Substitutions in a minibinder designed against an N-acetyltransferase family protein

The target was an N-acetyltransferase family protein from Sphingosinicellaceae.

Target sequence: MADPAIIRDARADDDAGILAIVNDAILNTTAWYDHAPWTTEHVAEWRTAKLATGLPLIIADVANGVAGFGTFGPFRARQAYAGTAEHSVYISNTSRGHGYGRQLLEALIGLARTRGLHTLVGGVDSLNAGSLAFHRALGFEEAGRLREVGRKFDRWLTLVFMQKLL

Starting sequence of the 89-residue minibinder: GATLDDVAEAARRAVERAVARSPNPYTPELIERAVRRTYRAFQKVFQGAGSPQGNLASEYTLEEVEEAVTKIAEAIVRTFDREMDEAAQ

Predicted structure:
């Protein structure tokens, strides 16, 4: 049996676990369209700003620490977009396959509904079939596909937008 | 919409207000650190990956920037205050 997870708000003690997940995504995957690794200070600033402005940063807390995290923030800045948020869920390499991603995204959907948001949108790399299937299982549908808009590892990346109307 | 200079000015003003209410002494260097951290934190949350620098800020009104930056600055200064209080023990 997988370790049970507690889904809760992030706090300072989680920053090292969050950092490891973020930097693995940046350096080793196409799940994060960035090139430079973050520092501990960057994570602390990000978490502080998310919480101070009323945006969620939630943790899947397990016996060995942070199994994953989830968040959402502005989809676009302009006022007409205020009812739409962009979400992200990331799971530690060693914690995948235990349903933690589902628990995090279900919690984000609930938080989005409580805030009165109308739409969640998540960007998924087109070759990440697992993430696409995961989103579909939770009621998201492909809303758009931007071909060859990202570049990592000497190849062009296609970004798929998965959308859920709340 | 807000410019990058507007965000930087908002961050400084907000930090100065928060520092003025703090019981701890702040050197000019600590104030500058708090201002930089507030500015960067705003960028990471509100001007996320894929956005051109400055253009995403221009999509927010000055009032939206002031509100967000004020909350962030207060949180950053509280973090610095806790660190100073702990170091004094």
């Amino acid at each position: 049996m997988a370790d049970p997870a507690i889904i809760r708000d992030a706090r300072a003690d989680d920053d090292a676990g969050i950092l490891a997940i973020v930097n693995d995504a940046i350096l080793n995957t196409t799940a994060w369209y960035d090139h430079a690794p973050w520092t501990t200070e960057h994570v602390a600033e990000w978490r502080t700003a998310k919480l101070a402005t009323g945006l969620p940063l939630i943790i899947a807390d397990v016996a060995n620490g942070v199994a994953g995290f989830g968040t959402f923030g502005p989809f676009r800045a302009r006022q007409a977009y205020a009812g739409t948020a962009e979400h992200s869920v990331y799971i530690s390499n060693t914690s995948r396959g235990h349903g933690y991603g589902r628990q995090l995204l279900e919690a984000l959907i609930g938080l989005a509904r409580t805030r009165g948001l109308h739409t969640l949108v998540g960007g998924v790399d087109s070759l990440n079939a697992g993430s696409l299937a995961f989103h579909r299982a939770l009621g998201f549908e492909e809303a758009g596909r931007l071909r060859e808009v990202g570049r990592k590892f000497d190849r062009w990346l296609t970004l798929v937008f998965m959308q859920k109307l709340l | 919409g807000a410019t990058l200079d507007d965000v930087a000015e908002a961050a400084r003003r907000a930090v100065e207000r928060a520092v003025a209410r703090s019981p701890n002494p702040y050197t000019p260097e600590l104030i500058e650190r708090a201002v930089r951290r507030t500015y960067r934190a705003f960028q990471k949350v509100f001007q996320g990956a894929g956005s051109p620098q400055g253009n995403l800020a221009s999509e927010y009104t000055l009032e939206e920037v002031e509100e967000a930056v004020t909350k962030i600055a207060e949180a950053i200064v509280r973090t610095f205050d806790r660190e100073m209080d702990e170091a004094a023990q």

All structures and effects on binding described here were computed, and none was measured in an experiment.

The first candidate carried A41→M in the binder's second helix, where alanine rested against target E45. Predicted binding was far weaker than for the starting design, which remained the baseline. No reliable bound arrangement emerged, possibly because methionine needed more room than the site offered.

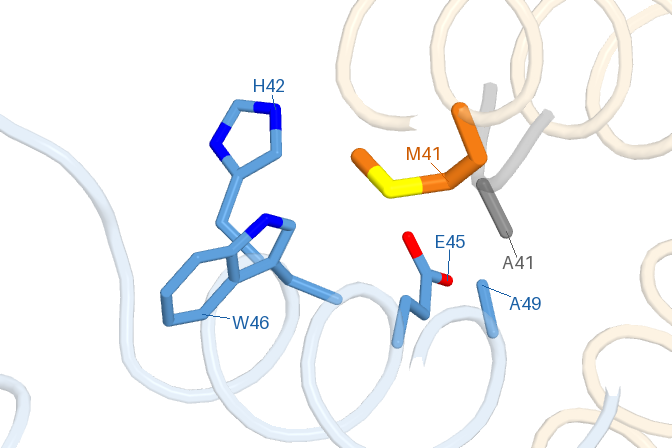
A41→M near target H42, E45, W46 and A49, with the old side chain gray, the new one orange and target residues blue. Here and below, any dashes link polar atoms that lie close in one sampled model; the text follows the consensus of the predictions, so the two can differ.

In F46→W/A75→S, the original phenylalanine lay against target T53 and P74, while the alanine grazed target T48 and A52. The pair was computed to be strongly unfavorable. The binder's placement became uncertain; the larger ring may have fitted poorly, but neither substitution was tested alone.

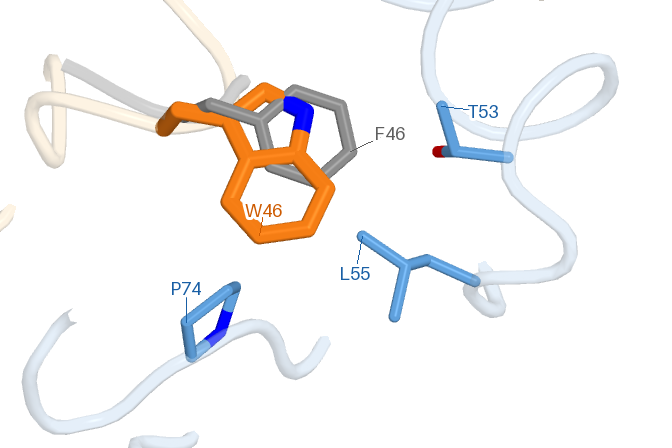
F46→W beside target T53, L55 and P74.

K44→I/K71→H replaced two lysines, the first contacting target W38, H42 and W46, the second target A52 and T53. Predicted binding was essentially unchanged, and the baseline stood. I44 kept the same aromatic partners and H71 kept only A52, suggesting that neither positive charge was essential.

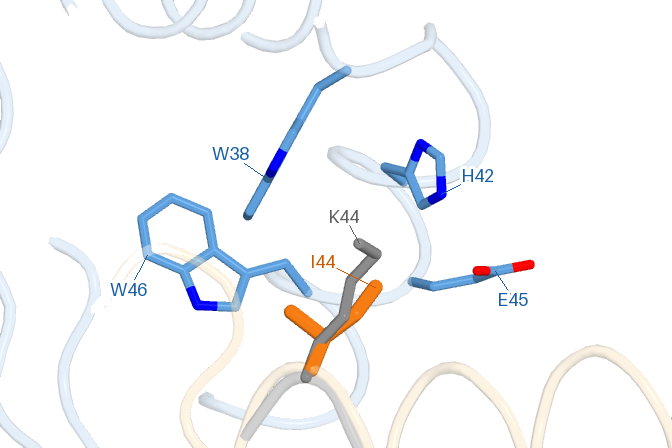
K44→I among target W38, H42, E45 and W46.

The next candidate, R40→L/F46→H, altered an arginine that formed salt bridges with target E41 and E45, along with the phenylalanine on target T53 and P74. Much weaker binding was predicted, with no dependable model of the complex. Lost charge pairing, a more polar ring, or both could have been responsible.

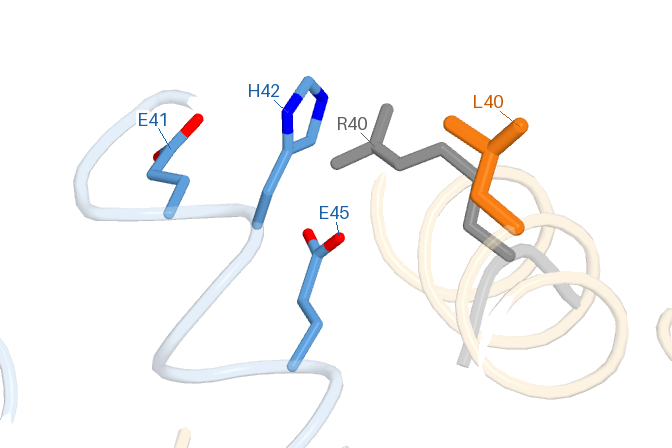
R40→L near target E41, H42 and E45.

K44→Y/R82→D changed the lysine on target W38, H42 and W46 and a third-helix arginine without persistent target contact. The computed effect was neutral, and neither was retained. Y44 met the same rings, and binder P52 gained contact with target Y33 without evident net benefit.

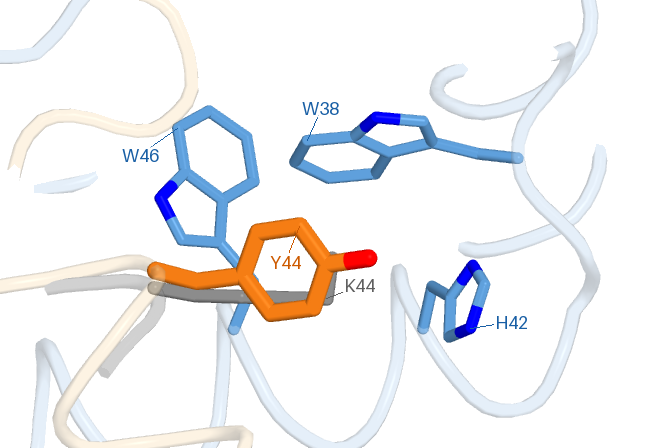
K44→Y with target W38, H42 and W46.

K44→G/I72→A removed that same lysine side chain and shortened a third-helix isoleucine seated on target A49 and T53. This was computed to be highly unfavorable. The binder could not be placed reliably, plausibly because both helices had lost packing surface, although the contributions could not be separated.

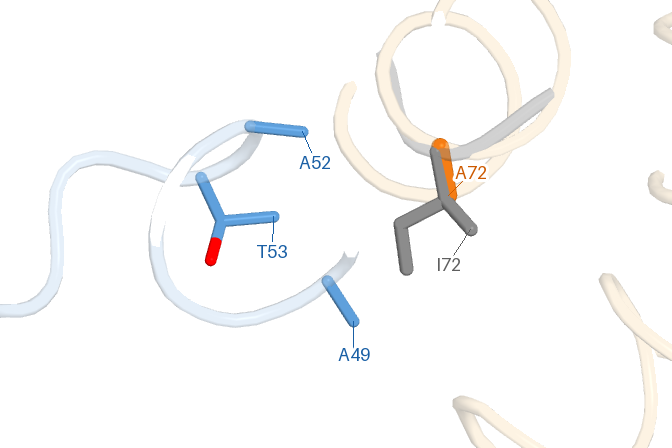
I72→A laid onto the earlier design's pose, with target A49, A52 and T53.

A34→V concerned a second-helix residue that had no lasting contact with the target. Predicted binding stayed about level, so alanine was kept. Valine did not engage the target either, which probably explained the indifference.

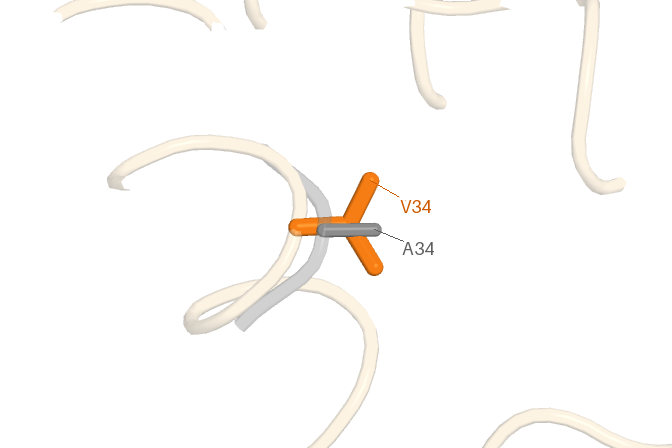
A34→V, with no target residue close enough to draw.

In A68→N/A75→D, both alanines lay at the interface margin, the first brushing target T53 and the second target T48 and A52. Predicted binding was weaker, and the pair was dropped. The bound geometry was uncertain; larger polar groups may have been costly to bury against this surface.

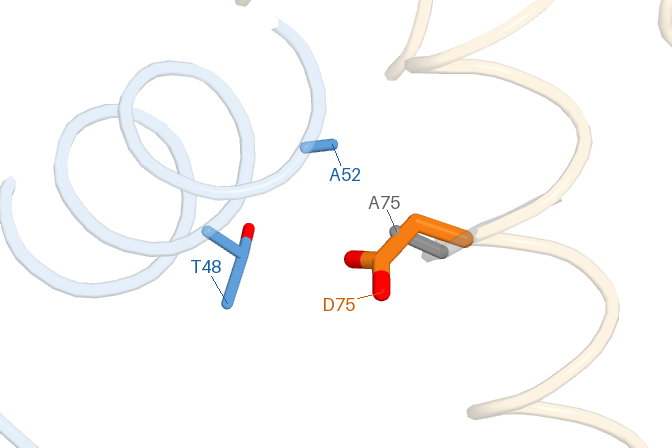
A75→D beside target T48 and A52.

I72→V removed a single carbon from the side chain contacting target A49 and T53. The substitution was computed to be strongly unfavorable, and isoleucine stayed. As with the candidate containing alanine here, no trustworthy complex resulted, suggesting that isoleucine's full length was needed to reach these small target residues.

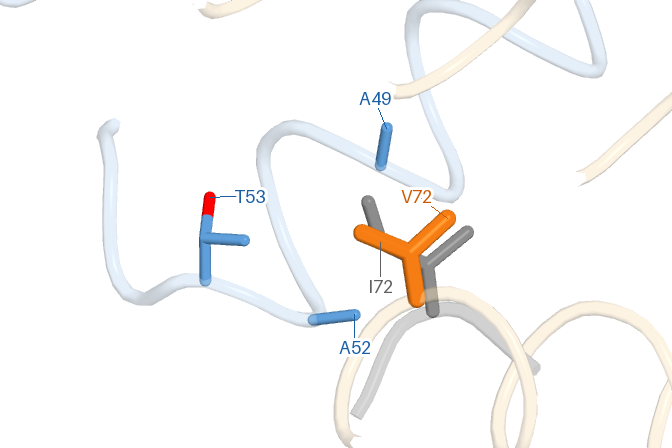
I72→V facing target A49, A52 and T53.

A49→G affected the binder's own A49, a loop residue with no stable target contact. Stronger binding was predicted, and this candidate became the baseline. G49 only skimmed target W38, but binder P52 now met target W32 and Y90 and formed a backbone-to-backbone hydrogen bond with target Y33. Binder E59 lost its salt bridge to target R76. Glycine's backbone freedom may have let the loop settle differently.

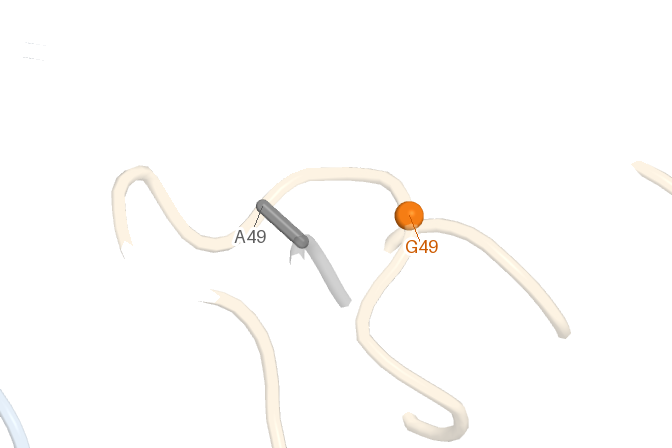
A49→G, with the old binder laid onto the new pose and no target residue near enough to draw.

K44→L again replaced the lysine lying against target W38, H42 and W46. It was computed to be favorable and was carried forward. Leucine kept those partners, binder R40 and E59 gained packing with target H42 and A77 respectively, and binder P52 lost its recent contacts. Leucine's shape probably suited the aromatic patch; hydrophobicity alone seemed insufficient, since isoleucine and tyrosine had brought no gain, albeit alongside other substitutions.

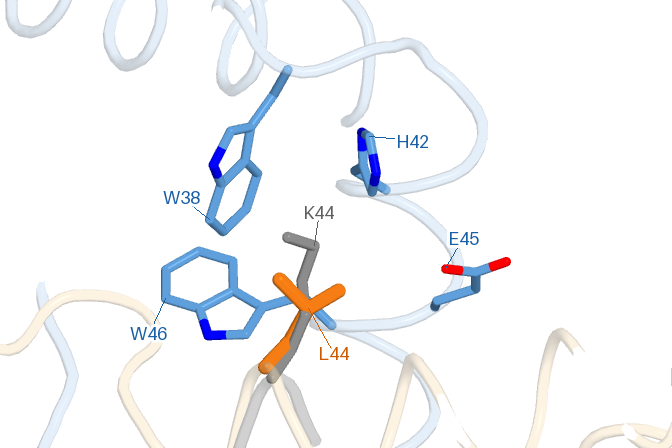
K44→L among target W38, H42, E45 and W46.

P52→M/I76→F changed a loop proline, by then without a regular target partner, and an isoleucine in marginal contact with target T48. Predicted binding strengthened, and both entered the baseline. F76 lay against target E45 and T48, M52 grazed target E86, and binder R37 lost its salt bridge to target E41. The ring's added packing was a plausible cause, though it was not isolated.

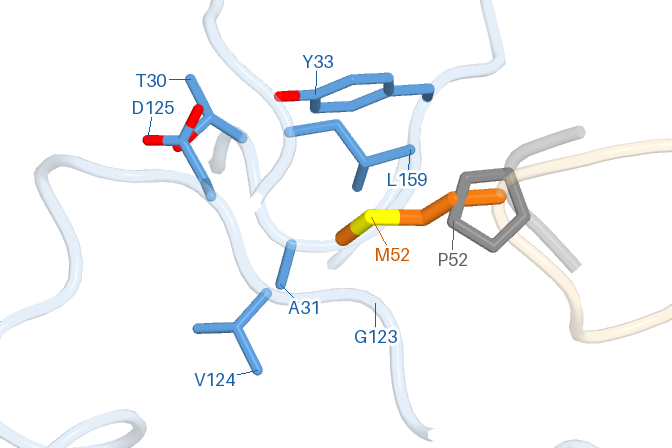
P52→M near target Y33, G123, V124, D125 and L159.

Q53→I replaced a loop glutamine that lightly touched target F75 and R76. There was no appreciable change in predicted binding, and glutamine remained. Isoleucine reached target F161, apparently trading one modest contact for another.

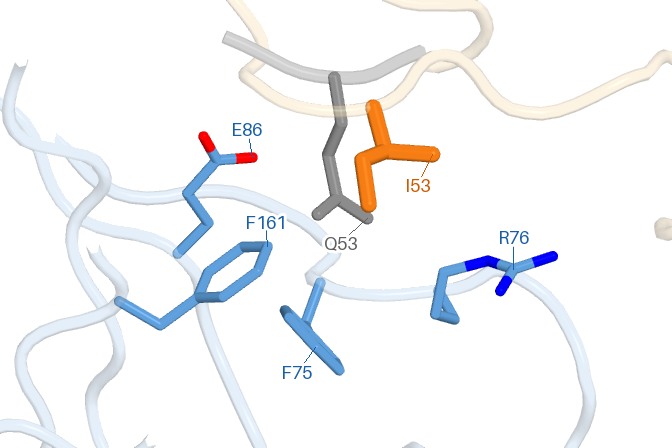
Q53→I with target F75, R76, E86 and F161.

G49→L/Q53→N altered the same glutamine and the loop glycine, which had no consistent contact in this baseline. The combination was computed to be unfavorable and was set aside. L49 brushed target W38 and N53 hydrogen-bonded to the backbone of target F75, but binder R40 lost its salt bridge to target E41, and binder S51 its hydrogen bond to target E86. Reduced loop flexibility may have contributed.

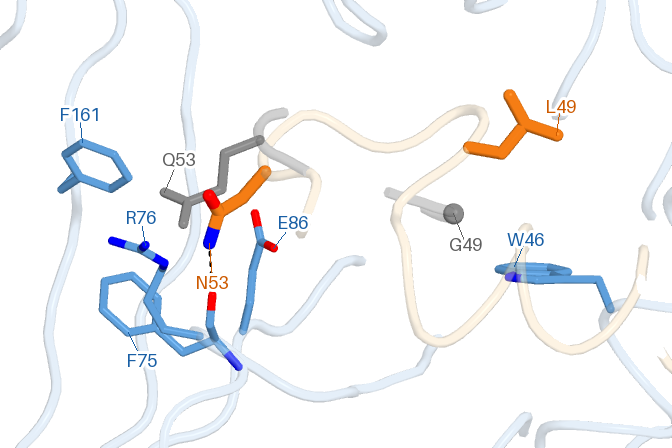
G49→L/Q53→N with target W46, F75, R76, E86 and F161.

A41→R/E59→L exchanged the alanine on target E45 and a glutamate that, in this baseline, paired with target R76 and leaned on target R78. Predicted binding was far weaker, leaving the baseline unchanged. No convincing complex was obtained, perhaps through crowding at binder position 41, loss of the salt bridge, or both.

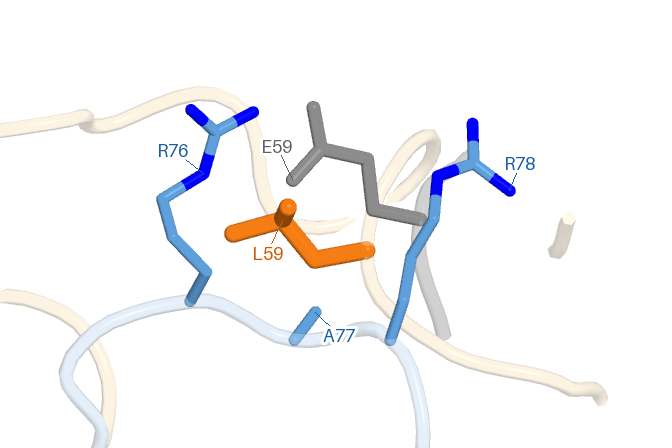
E59→L laid onto the earlier design's pose, with target R76, A77 and R78.

N55→K involved a loop asparagine that contacted target R76 and A77 and hydrogen-bonded to the latter's backbone. The computed effect was unfavorable, so asparagine was kept. Lysine instead bonded to the backbone of target P74, touched target F75 and formed a salt bridge with target E86, while binder E59 lost its packing with target R78. The new interactions apparently did not repay those surrendered.

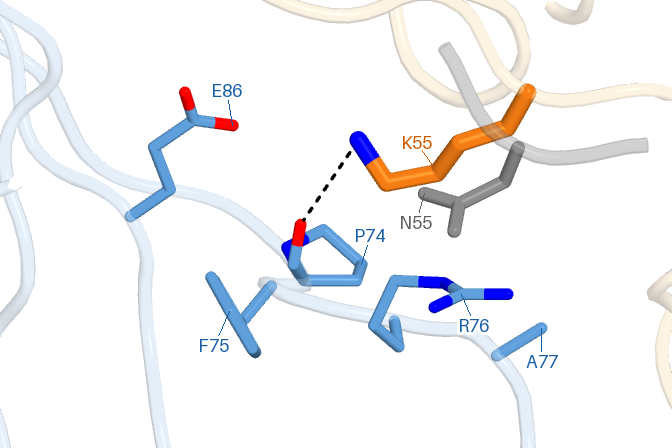
N55→K near target P74, F75, R76, A77 and E86.

A41→R was then made alone, at the alanine facing target E45. Binding was predicted to be much weaker, and the baseline held. Arginine formed a salt bridge with E45 and reached target T48 and A49, while binder L44 and T61 gained contacts. However, binder R37 and R40 lost their packing on target E45, and R40 its bridge to target E41. Together with the methionine result, this suggested that bulk here displaced neighboring interactions.

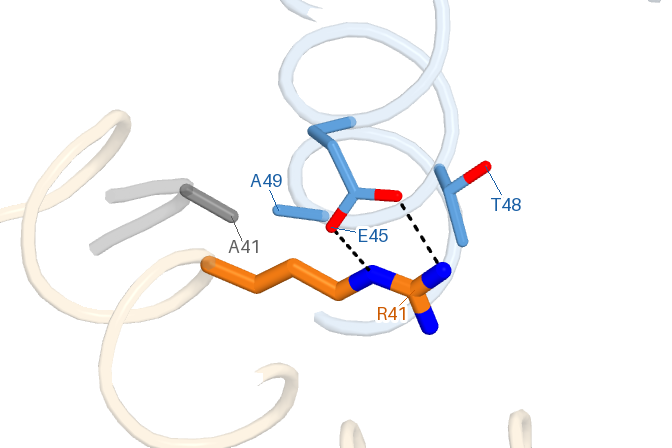
A41→R against target E45, T48 and A49.

A41→G/S51→H changed that alanine on target E45 and the serine hydrogen-bonded to target E86. The pair was computed to be favorable and was adopted. G41 made only glancing contact, whereas H51 nestled among target Y33, E86, G123, L159 and F161 and bonded to E86 through its backbone. Binder M52 and Q53 gained hydrogen bonds to target R76 and P74 respectively, and binder L44 reached target E45. Histidine may have anchored the loop while glycine eased the helix's approach, but their shares were unresolved.

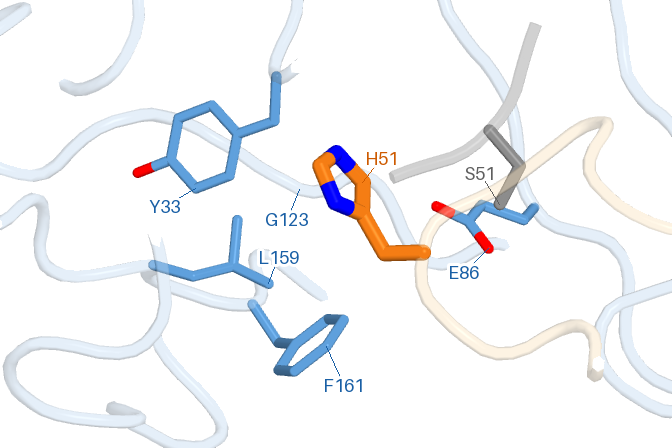
S51→H with target Y33, E86, G123, L159 and F161, the old binder laid onto the new pose.

This candidate was the best overall, combining A41→G/K44→L/A49→G/S51→H/P52→M/I76→F. Its interface was modelled with confidence, and its predicted binding was far stronger than that of the starting design.

Final sequence: GATLDDVAEAARRAVERAVARSPNPYTPELIERAVRRTYRGFQLVFQGGGHMQGNLASEYTLEEVEEAVTKIAEAFVRTFDREMDEAAQ

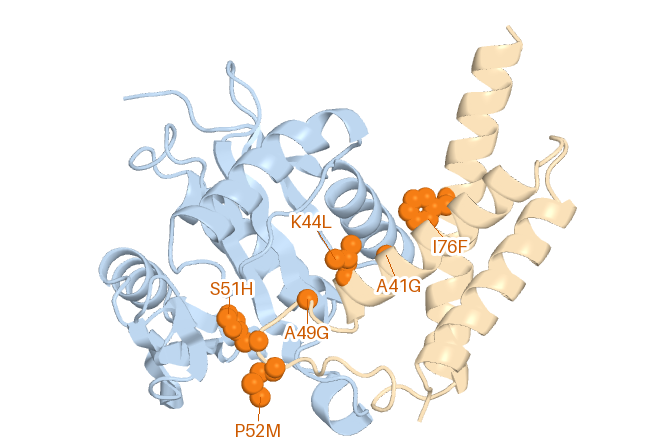
The final complex, with the target pale blue, the binder pale orange and side chains that differ from the start as orange spheres.

Overall, the predictions favored closely fitted nonpolar side chains on two binder helices: L44 on target W38, H42 and W46; V45 and I72 around target A49; F46 on target T53, L55 and P74; and F76 on target E45 and T48. Complementary charges flanked them, with binder R37 and R40 paired to target E45 and binder E59 to target R76. In the binder loop, the preferred design had glycine at 49, asparagine at 55, and H51 and M52 near target E86 and F161. The predictions disfavored a long side chain at binder position 41, a shorter one at 72 and lysine at 55. Candidates replacing binder R40, F46 or E59, or placing polar groups at 68 and 75, also fared poorly, although that evidence came only from paired substitutions.